Biochemist: How does a small protein grip a surface that mixes an exposed strand edge, hydrophobic side chains and scattered charges? That is the problem posed by this site on methylated-DNA--protein-cysteine methyltransferase, a DNA repair protein from Enterobacterales.

The target sequence is: MNYSQFKTPQGQMFILFDDSFVHGVYFDGQKYLPDFRQHQELNNHPVLERARQQLQAYFSGESDGFDFPLAVRGTPFQQAVWQALSEIPCGETCTYMAVALKVGNPKGVRAVAQAIGHNPWSVVIPCHRVIGSSGKLTGYAGGIDRKAWLLKREGADIPL

The starting 80-residue minibinder is: MGRGSYSARRDPRRDEVRLTFFLKVEPGEALLFRARYPIDASEGERERALAWIREAIAGNADLERQFERLLGRAYARLAR

This is the structural model for those sequences.
Amino acid sequence: MNYSQFKTPQGQMFILFDDSFVHGVYFDGQKYLPDFRQHQELNNHPVLERARQQLQAYFSGESDGFDFPLAVRGTPFQQAVWQALSEIPCGETCTYMAVALKVGNPKGVRAVAQAIGHNPWSVVIPCHRVIGSSGKLTGYAGGIDRKAWLLKREGADIPL
Amino acid sequence: MGRGSYSARRDPRRDEVRLTFFLKVEPGEALLFRARYPIDASEGERERALAWIREAIAGNADLERQFERLLGRAYARLAR
């Protein structure tokens, strides 16, 4: 598979992709970062260019949306959670309980939080938009400081 | 019910329709597509916004059936 990397205001990011789909988007140093030594660096490809352009526009504040296709691998539960995350609009947040209710598992907030943390598409699938019921940011695979920055860039009303 | 899922909504702040399609490939594998077009888009403008999805799934009859079914449901929801 192919990867590339680029700088953002929030540090280096990596994109993992094939000829048609984005398989992951990662912050440098985040949890669950793949081993890129197994992949080929490829810095000029239509899939990469579309994804990189949209991410750069997001970080610059020019755009809030992503419309490039994702290849999703995960359990049915993980897929349901990631789909629910993809529906949270920019500038909004949602609680872990609200996600649990959406996916039909209201007693499974811990399992939902674990699926959220394993999201392979940082920023693009907006796991940073899920917060604790008290307004606490609680956790983020890319770090709490990045989560706060992303929410602030998006204009989200954080009760901190 | 059927395979896959979708979301469809109008975003009047951005003057856009926003669509999401989650197509099932195998147990543990899916494809996520998102598209947007102006609220007042013509049929041609909508088809251009979807062309990338059609190219990506071309030749896979199951994915094409999923996509067409979900797109029909999305249009029906938006018509309400």

Structural biologist: All structures and outcomes here are predictions, with no measured affinities behind them. The binder's third strand pairs with the target's, Ala30 and Leu32 making backbone hydrogen bonds to target Val72 and Leu70. Each trial is compared with the incumbent, the best design so far.

Biochemist: Does changing the binder's arginine 36 to leucine strengthen its hold?

Structural biologist: No, predicted binding stays roughly where it was. This third-strand position trades a salt bridge with target Asp67 for packing against Gly65, and binder Arg18 loses its bridge to target Asp64. Neither bridge seems essential. The starting design stays.

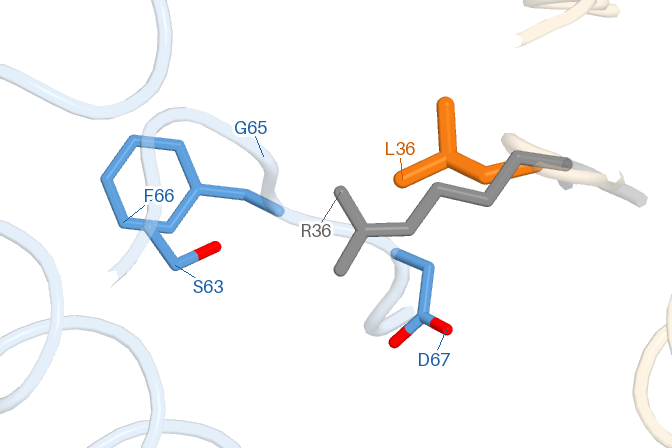
Arginine 36 to leucine, with the old side chain gray, the new one orange, and target Ser63, Gly65, Phe66 and Asp67 blue. Each close-up shows one of several predicted models, with close polar atoms joined by dashes; some don't hold up in repeat predictions, and the text doesn't count them.

Biochemist: Does threonine 20 to isoleucine retain, exceed or fall short of the incumbent's binding?

Structural biologist: It exceeds it in the prediction and becomes the incumbent. On the second strand, threonine only grazes target Ser86, whereas isoleucine rests against Ser86 and Glu87. The larger, nonpolar side chain probably fits this helix better, although binder Arg18 loses its salt bridge.

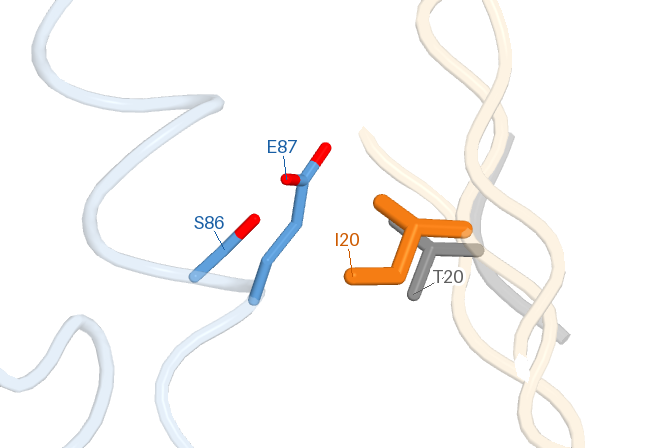
Threonine 20 to isoleucine, beside target Ser86 and Glu87.

Biochemist: Does lysine 24 to leucine, with leucine 32 to methionine, outperform the incumbent?

Structural biologist: No, they are predicted to perform alike, so neither substitution stays. Position 24 gives up its hydrogen bond to target Gln79, while Met32 keeps the strand pairing and reaches target Ile125. These and other shifts may offset one another.

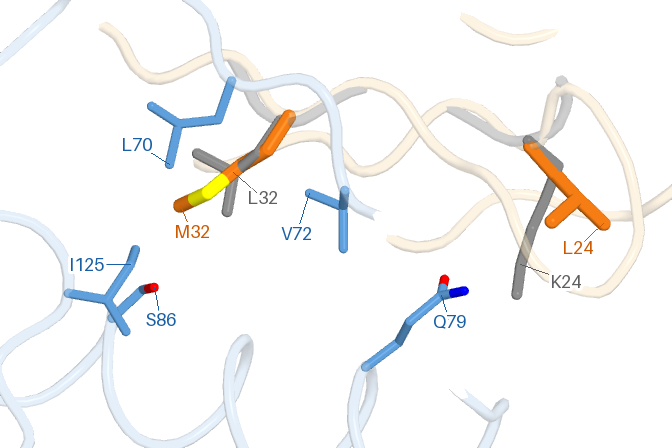
Leucine 32 to methionine and lysine 24 to leucine, with target Leu70, Gln79 and Ile125.

Biochemist: Is glycine 28 to aspartate likely to hurt the interaction?

Structural biologist: No, it is predicted to help, and it is carried forward. This loop residue keeps its backbone hydrogen bond with target Gly74, and the backbone of binder Pro27 gains one to target Gln79. Replacing flexible glycine may steady the loop.

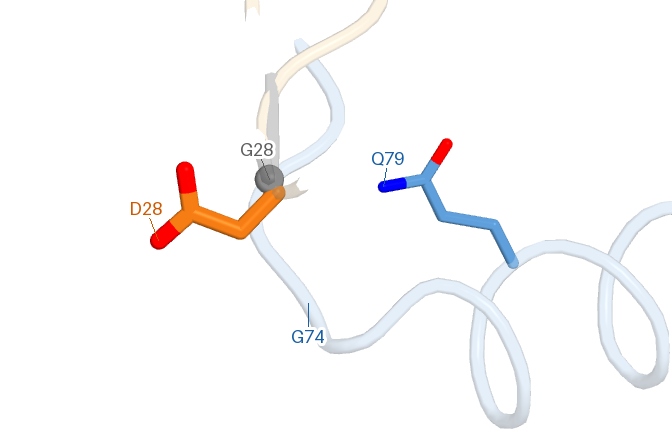
Glycine 28 to aspartate, near target Gly74 and Gln79.

Biochemist: Would aspartate 28 to asparagine make a stronger or weaker binder?

Structural biologist: Neither; predicted binding is comparable, and Asp28 stays. Asparagine preserves the backbone bond to target Gly74 and adds some packing there, so the negative charge appears unnecessary.

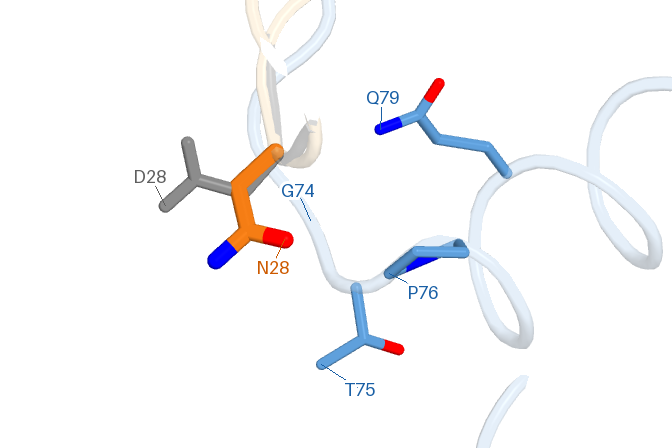
Aspartate 28 to asparagine, with target Gly74, Thr75, Pro76 and Gln79.

Biochemist: Does arginine 18 to histidine improve affinity?

Structural biologist: No, computed affinity is steady, and Arg18 remains. In this background neither residue makes a lasting target contact from the second strand, which may explain the indifference.

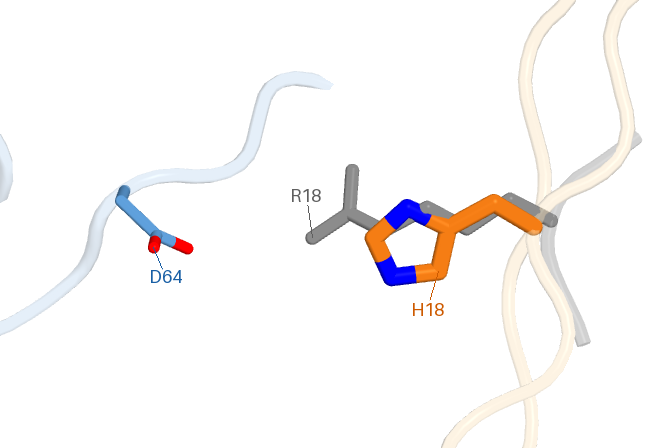
Arginine 18 to histidine, with target Asp64.

Biochemist: Does arginine 36 to threonine tighten the binder's grip?

Structural biologist: No, modelled binding hardly moves, so the incumbent stands. Arg36 now only brushes target Ser63 and Gly65, and threonine has no stable contact. As with leucine, little seems to depend on this position.

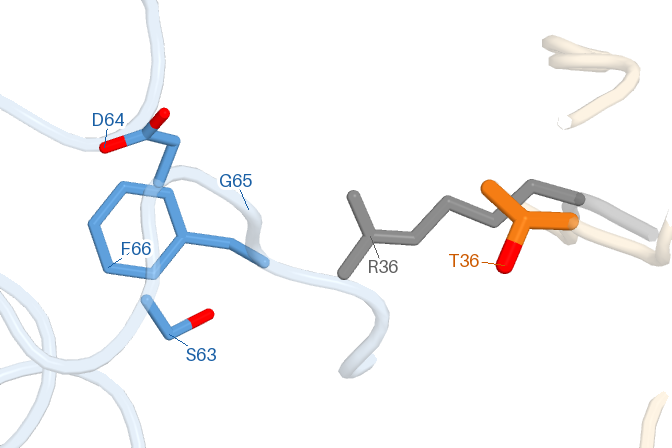
Arginine 36 to threonine, near target Ser63, Asp64, Gly65 and Phe66.

Biochemist: Does glutamate 29 to valine match, exceed or fall short of the incumbent?

Structural biologist: It matches its predicted binding and is not adopted. On the third strand, Glu29 lies against target Arg73 and forms a salt bridge with it, while valine merely skims that area. Such bridges often yield little because water competes for both charges.

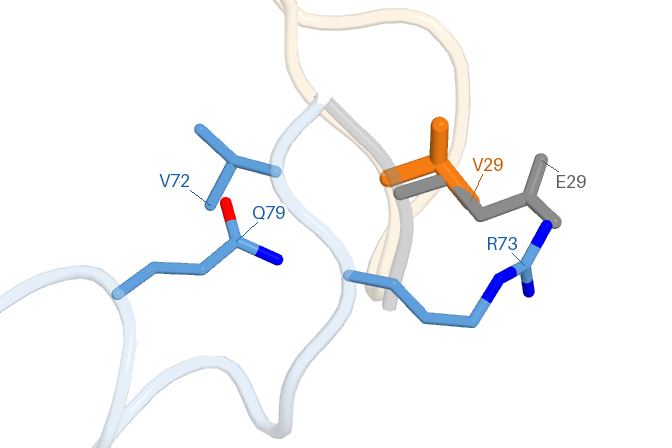
Glutamate 29 to valine, beside target Val72, Arg73 and Gln79.

Biochemist: Does phenylalanine 22 to serine, with tryptophan 52 to histidine, outperform the incumbent?

Structural biologist: Yes, it does in the prediction, and both substitutions are kept. Second-strand Phe22 packs against target Val72 and Gln83, whereas serine only grazes Gln83. In the binder's first helix, position 52 exchanges packing on target Asp67 and Pro69 for a hydrogen bond to the Asp67 backbone. That bond could suit the target loop better than bulk, but this trial cannot assign credit to either substitution.

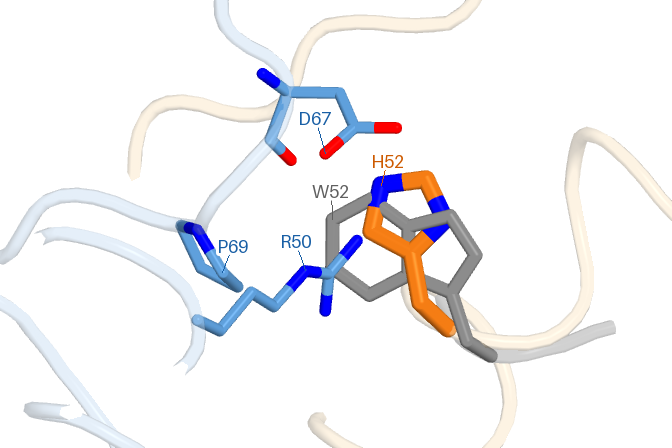
Tryptophan 52 to histidine, with target Arg50, Asp67 and Pro69.

Biochemist: Is leucine 31 to lysine likely to harm binding?

Structural biologist: Yes, predicted binding is far worse, so Leu31 stays. From the paired strand, leucine nestles against target Phe21 and Ala71; with lysine, the binder has no reliable placement. A charge is probably costly on this hydrophobic patch.

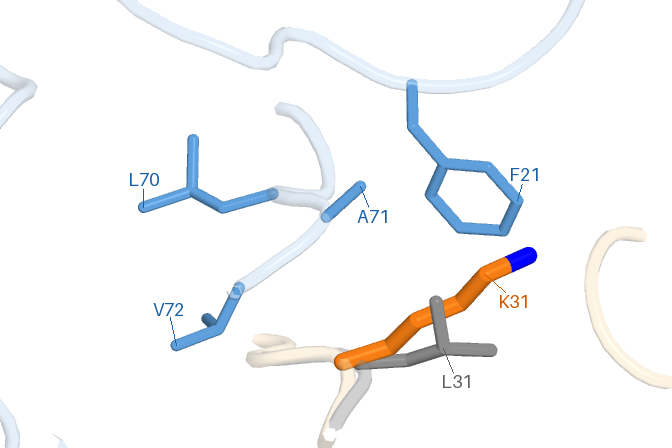
Leucine 31 to lysine, laid onto the incumbent's pose, with target Phe21 and Ala71.

Biochemist: Would leucine 31 to valine, plus alanine 51 to arginine, bind more strongly or more weakly?

Structural biologist: Neither; the prediction is comparable, and the incumbent holds. Valine loses target Ala71 but still meets Phe21, suggesting that a smaller hydrophobe suffices. Helix position 51 makes no steady contact either way.

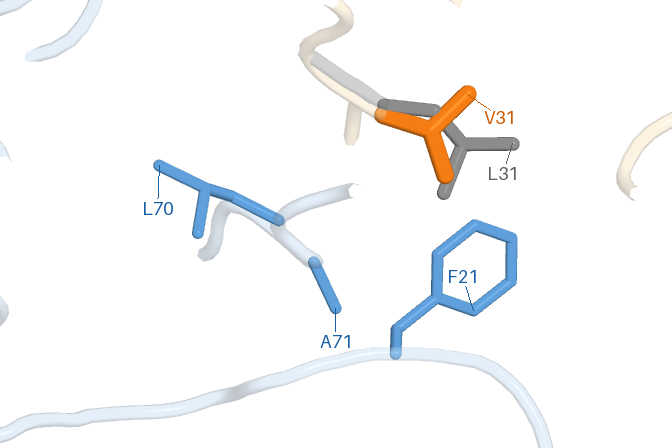
Leucine 31 to valine, beside target Phe21, Leu70 and Ala71.

Biochemist: Does leucine 31 to glutamate improve affinity?

Structural biologist: No, predicted affinity drops sharply, and the substitution is discarded. Where leucine covers target Phe21 and Ala71, glutamate yields no trustworthy complex. Both charges fare badly while valine is tolerated, which points to a need for nonpolar packing.

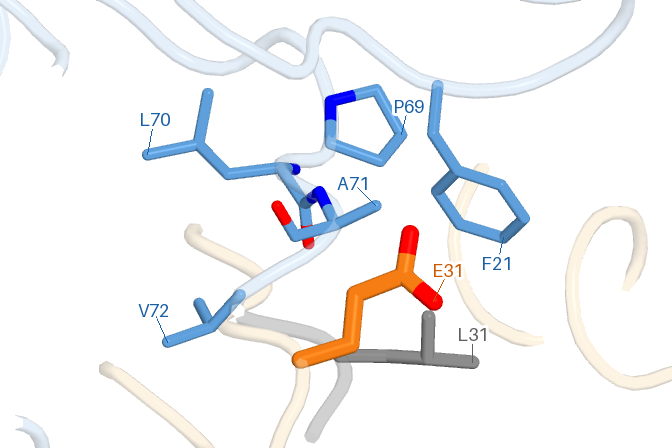
Leucine 31 to glutamate, laid onto the incumbent's pose, with target Phe21, Pro69 and Ala71.

Biochemist: Do arginine 13 to glycine and glutamate 29 to serine together strengthen the hold?

Structural biologist: No, expected binding stays about level, and neither is kept. Loop residue 13 loses a glancing contact with target Cys90, and Ser29 gives up the bridge to target Arg73, which again looks dispensable.

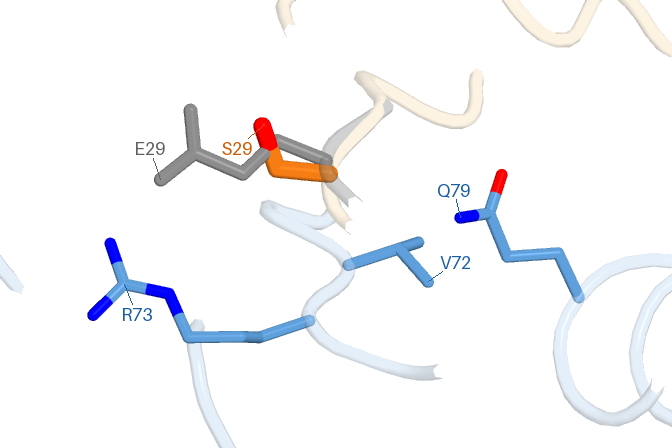
Glutamate 29 to serine, near target Val72, Arg73 and Gln79.

Biochemist: Does arginine 14 to phenylalanine, with glutamate 29 to leucine, retain, exceed or fall short of the incumbent's binding?

Structural biologist: It falls far short in the prediction and is dropped. Loop residue Arg14 bridges to target Asp64, and Glu29 to target Arg73; the variant has no dependable bound arrangement. Since position 29 tolerates valine and serine, I suspect the change at 14, though neither substitution is tried alone.

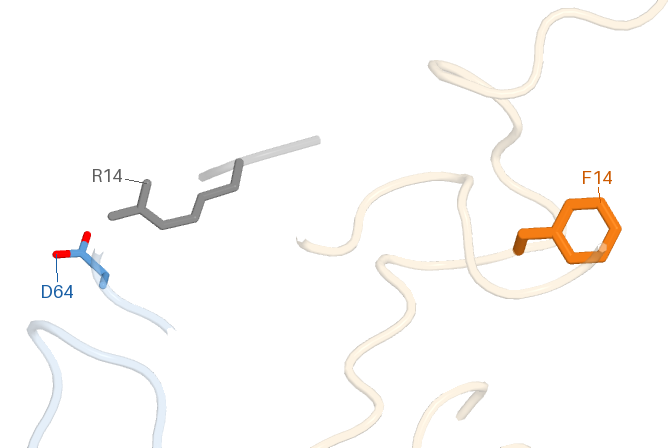
Arginine 14 to phenylalanine, laid onto the incumbent's pose, with target Asp64.

Biochemist: Does aspartate 28 to leucine, with arginine 34 to lysine, outperform the incumbent?

Structural biologist: No, it is predicted to underperform badly and is set aside. Asp28 bonds to target Gly74 through its backbone, while third-strand Arg34 hydrogen-bonds to the backbone of target Phe66 and Phe68 and lies against Phe66 and Leu70. The variant cannot be placed with confidence. Lysine keeps the charge but lacks arginine's broad array of donors, and leucine might disturb the loop. Either could be responsible.

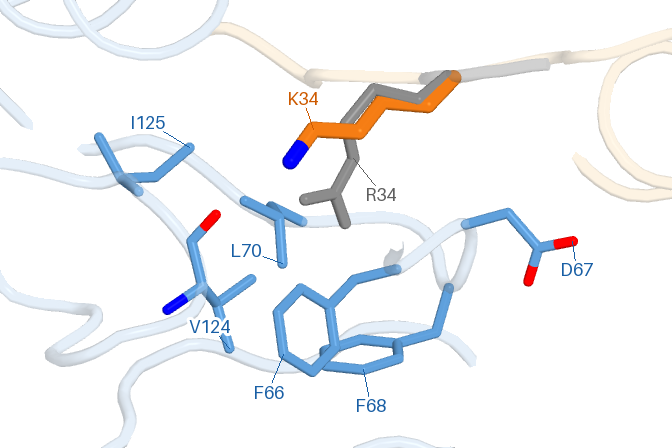
Arginine 34 to lysine, laid onto the incumbent's pose, with target Phe66, Phe68 and Leu70.

Biochemist: Is leucine 32 to isoleucine likely to hurt the interaction?

Structural biologist: Yes, it is predicted to hurt, so Leu32 stays. Isoleucine keeps the backbone bond and packing with target Leu70 and adds Val72, but binder Ser5 loses its hydrogen bond to target Gln83. Branching near the backbone might shift the fit, though the contacts do not fully explain the loss.

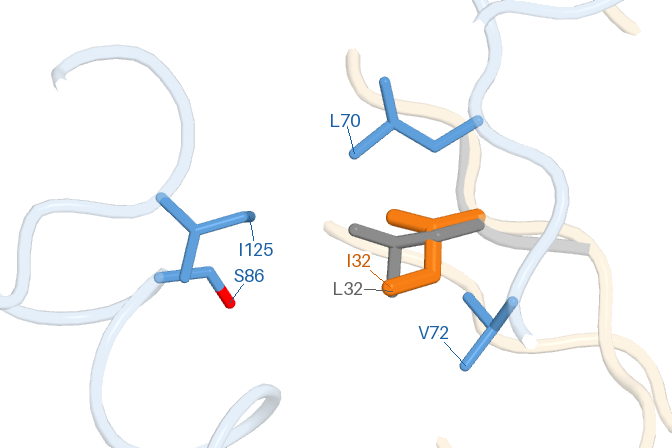
Leucine 32 to isoleucine, with target Leu70, Val72, Ser86 and Ile125.

Biochemist: Which design ranks best overall?

Structural biologist: The one combining threonine 20 to isoleucine, glycine 28 to aspartate, phenylalanine 22 to serine and tryptophan 52 to histidine. Its predicted binding is far better than the starting design's, and its interface is confidently modelled.

Its sequence is: MGRGSYSARRDPRRDEVRLIFSLKVEPDEALLFRARYPIDASEGERERALAHIREAIAGNADLERQFERLLGRAYARLAR

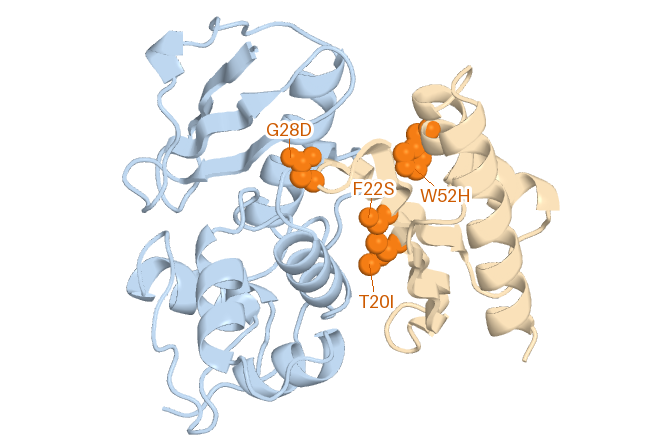
The final complex, with the target pale blue, the binder pale orange and side chains that differ from the start as orange spheres.

Biochemist: What does this target want from a binder?

Structural biologist: The predictions favor a strand paired with target Leu70 and Val72, carrying nonpolar side chains: leucine or valine at 31 and Phe33 against target Phe21, and leucine rather than isoleucine at 32. Around that core, they favor isoleucine at 20 against the target helix, aspartate or asparagine at 28, and Ser22 together with His52.

Binder Arg14, bridging to target Asp64, and Arg34, bonding to the target backbone, look worth preserving, although that evidence comes from paired substitutions. Binder positions 18, 29 and 36 appear more forgiving. The clearest thing to avoid is a charge of either sign at position 31.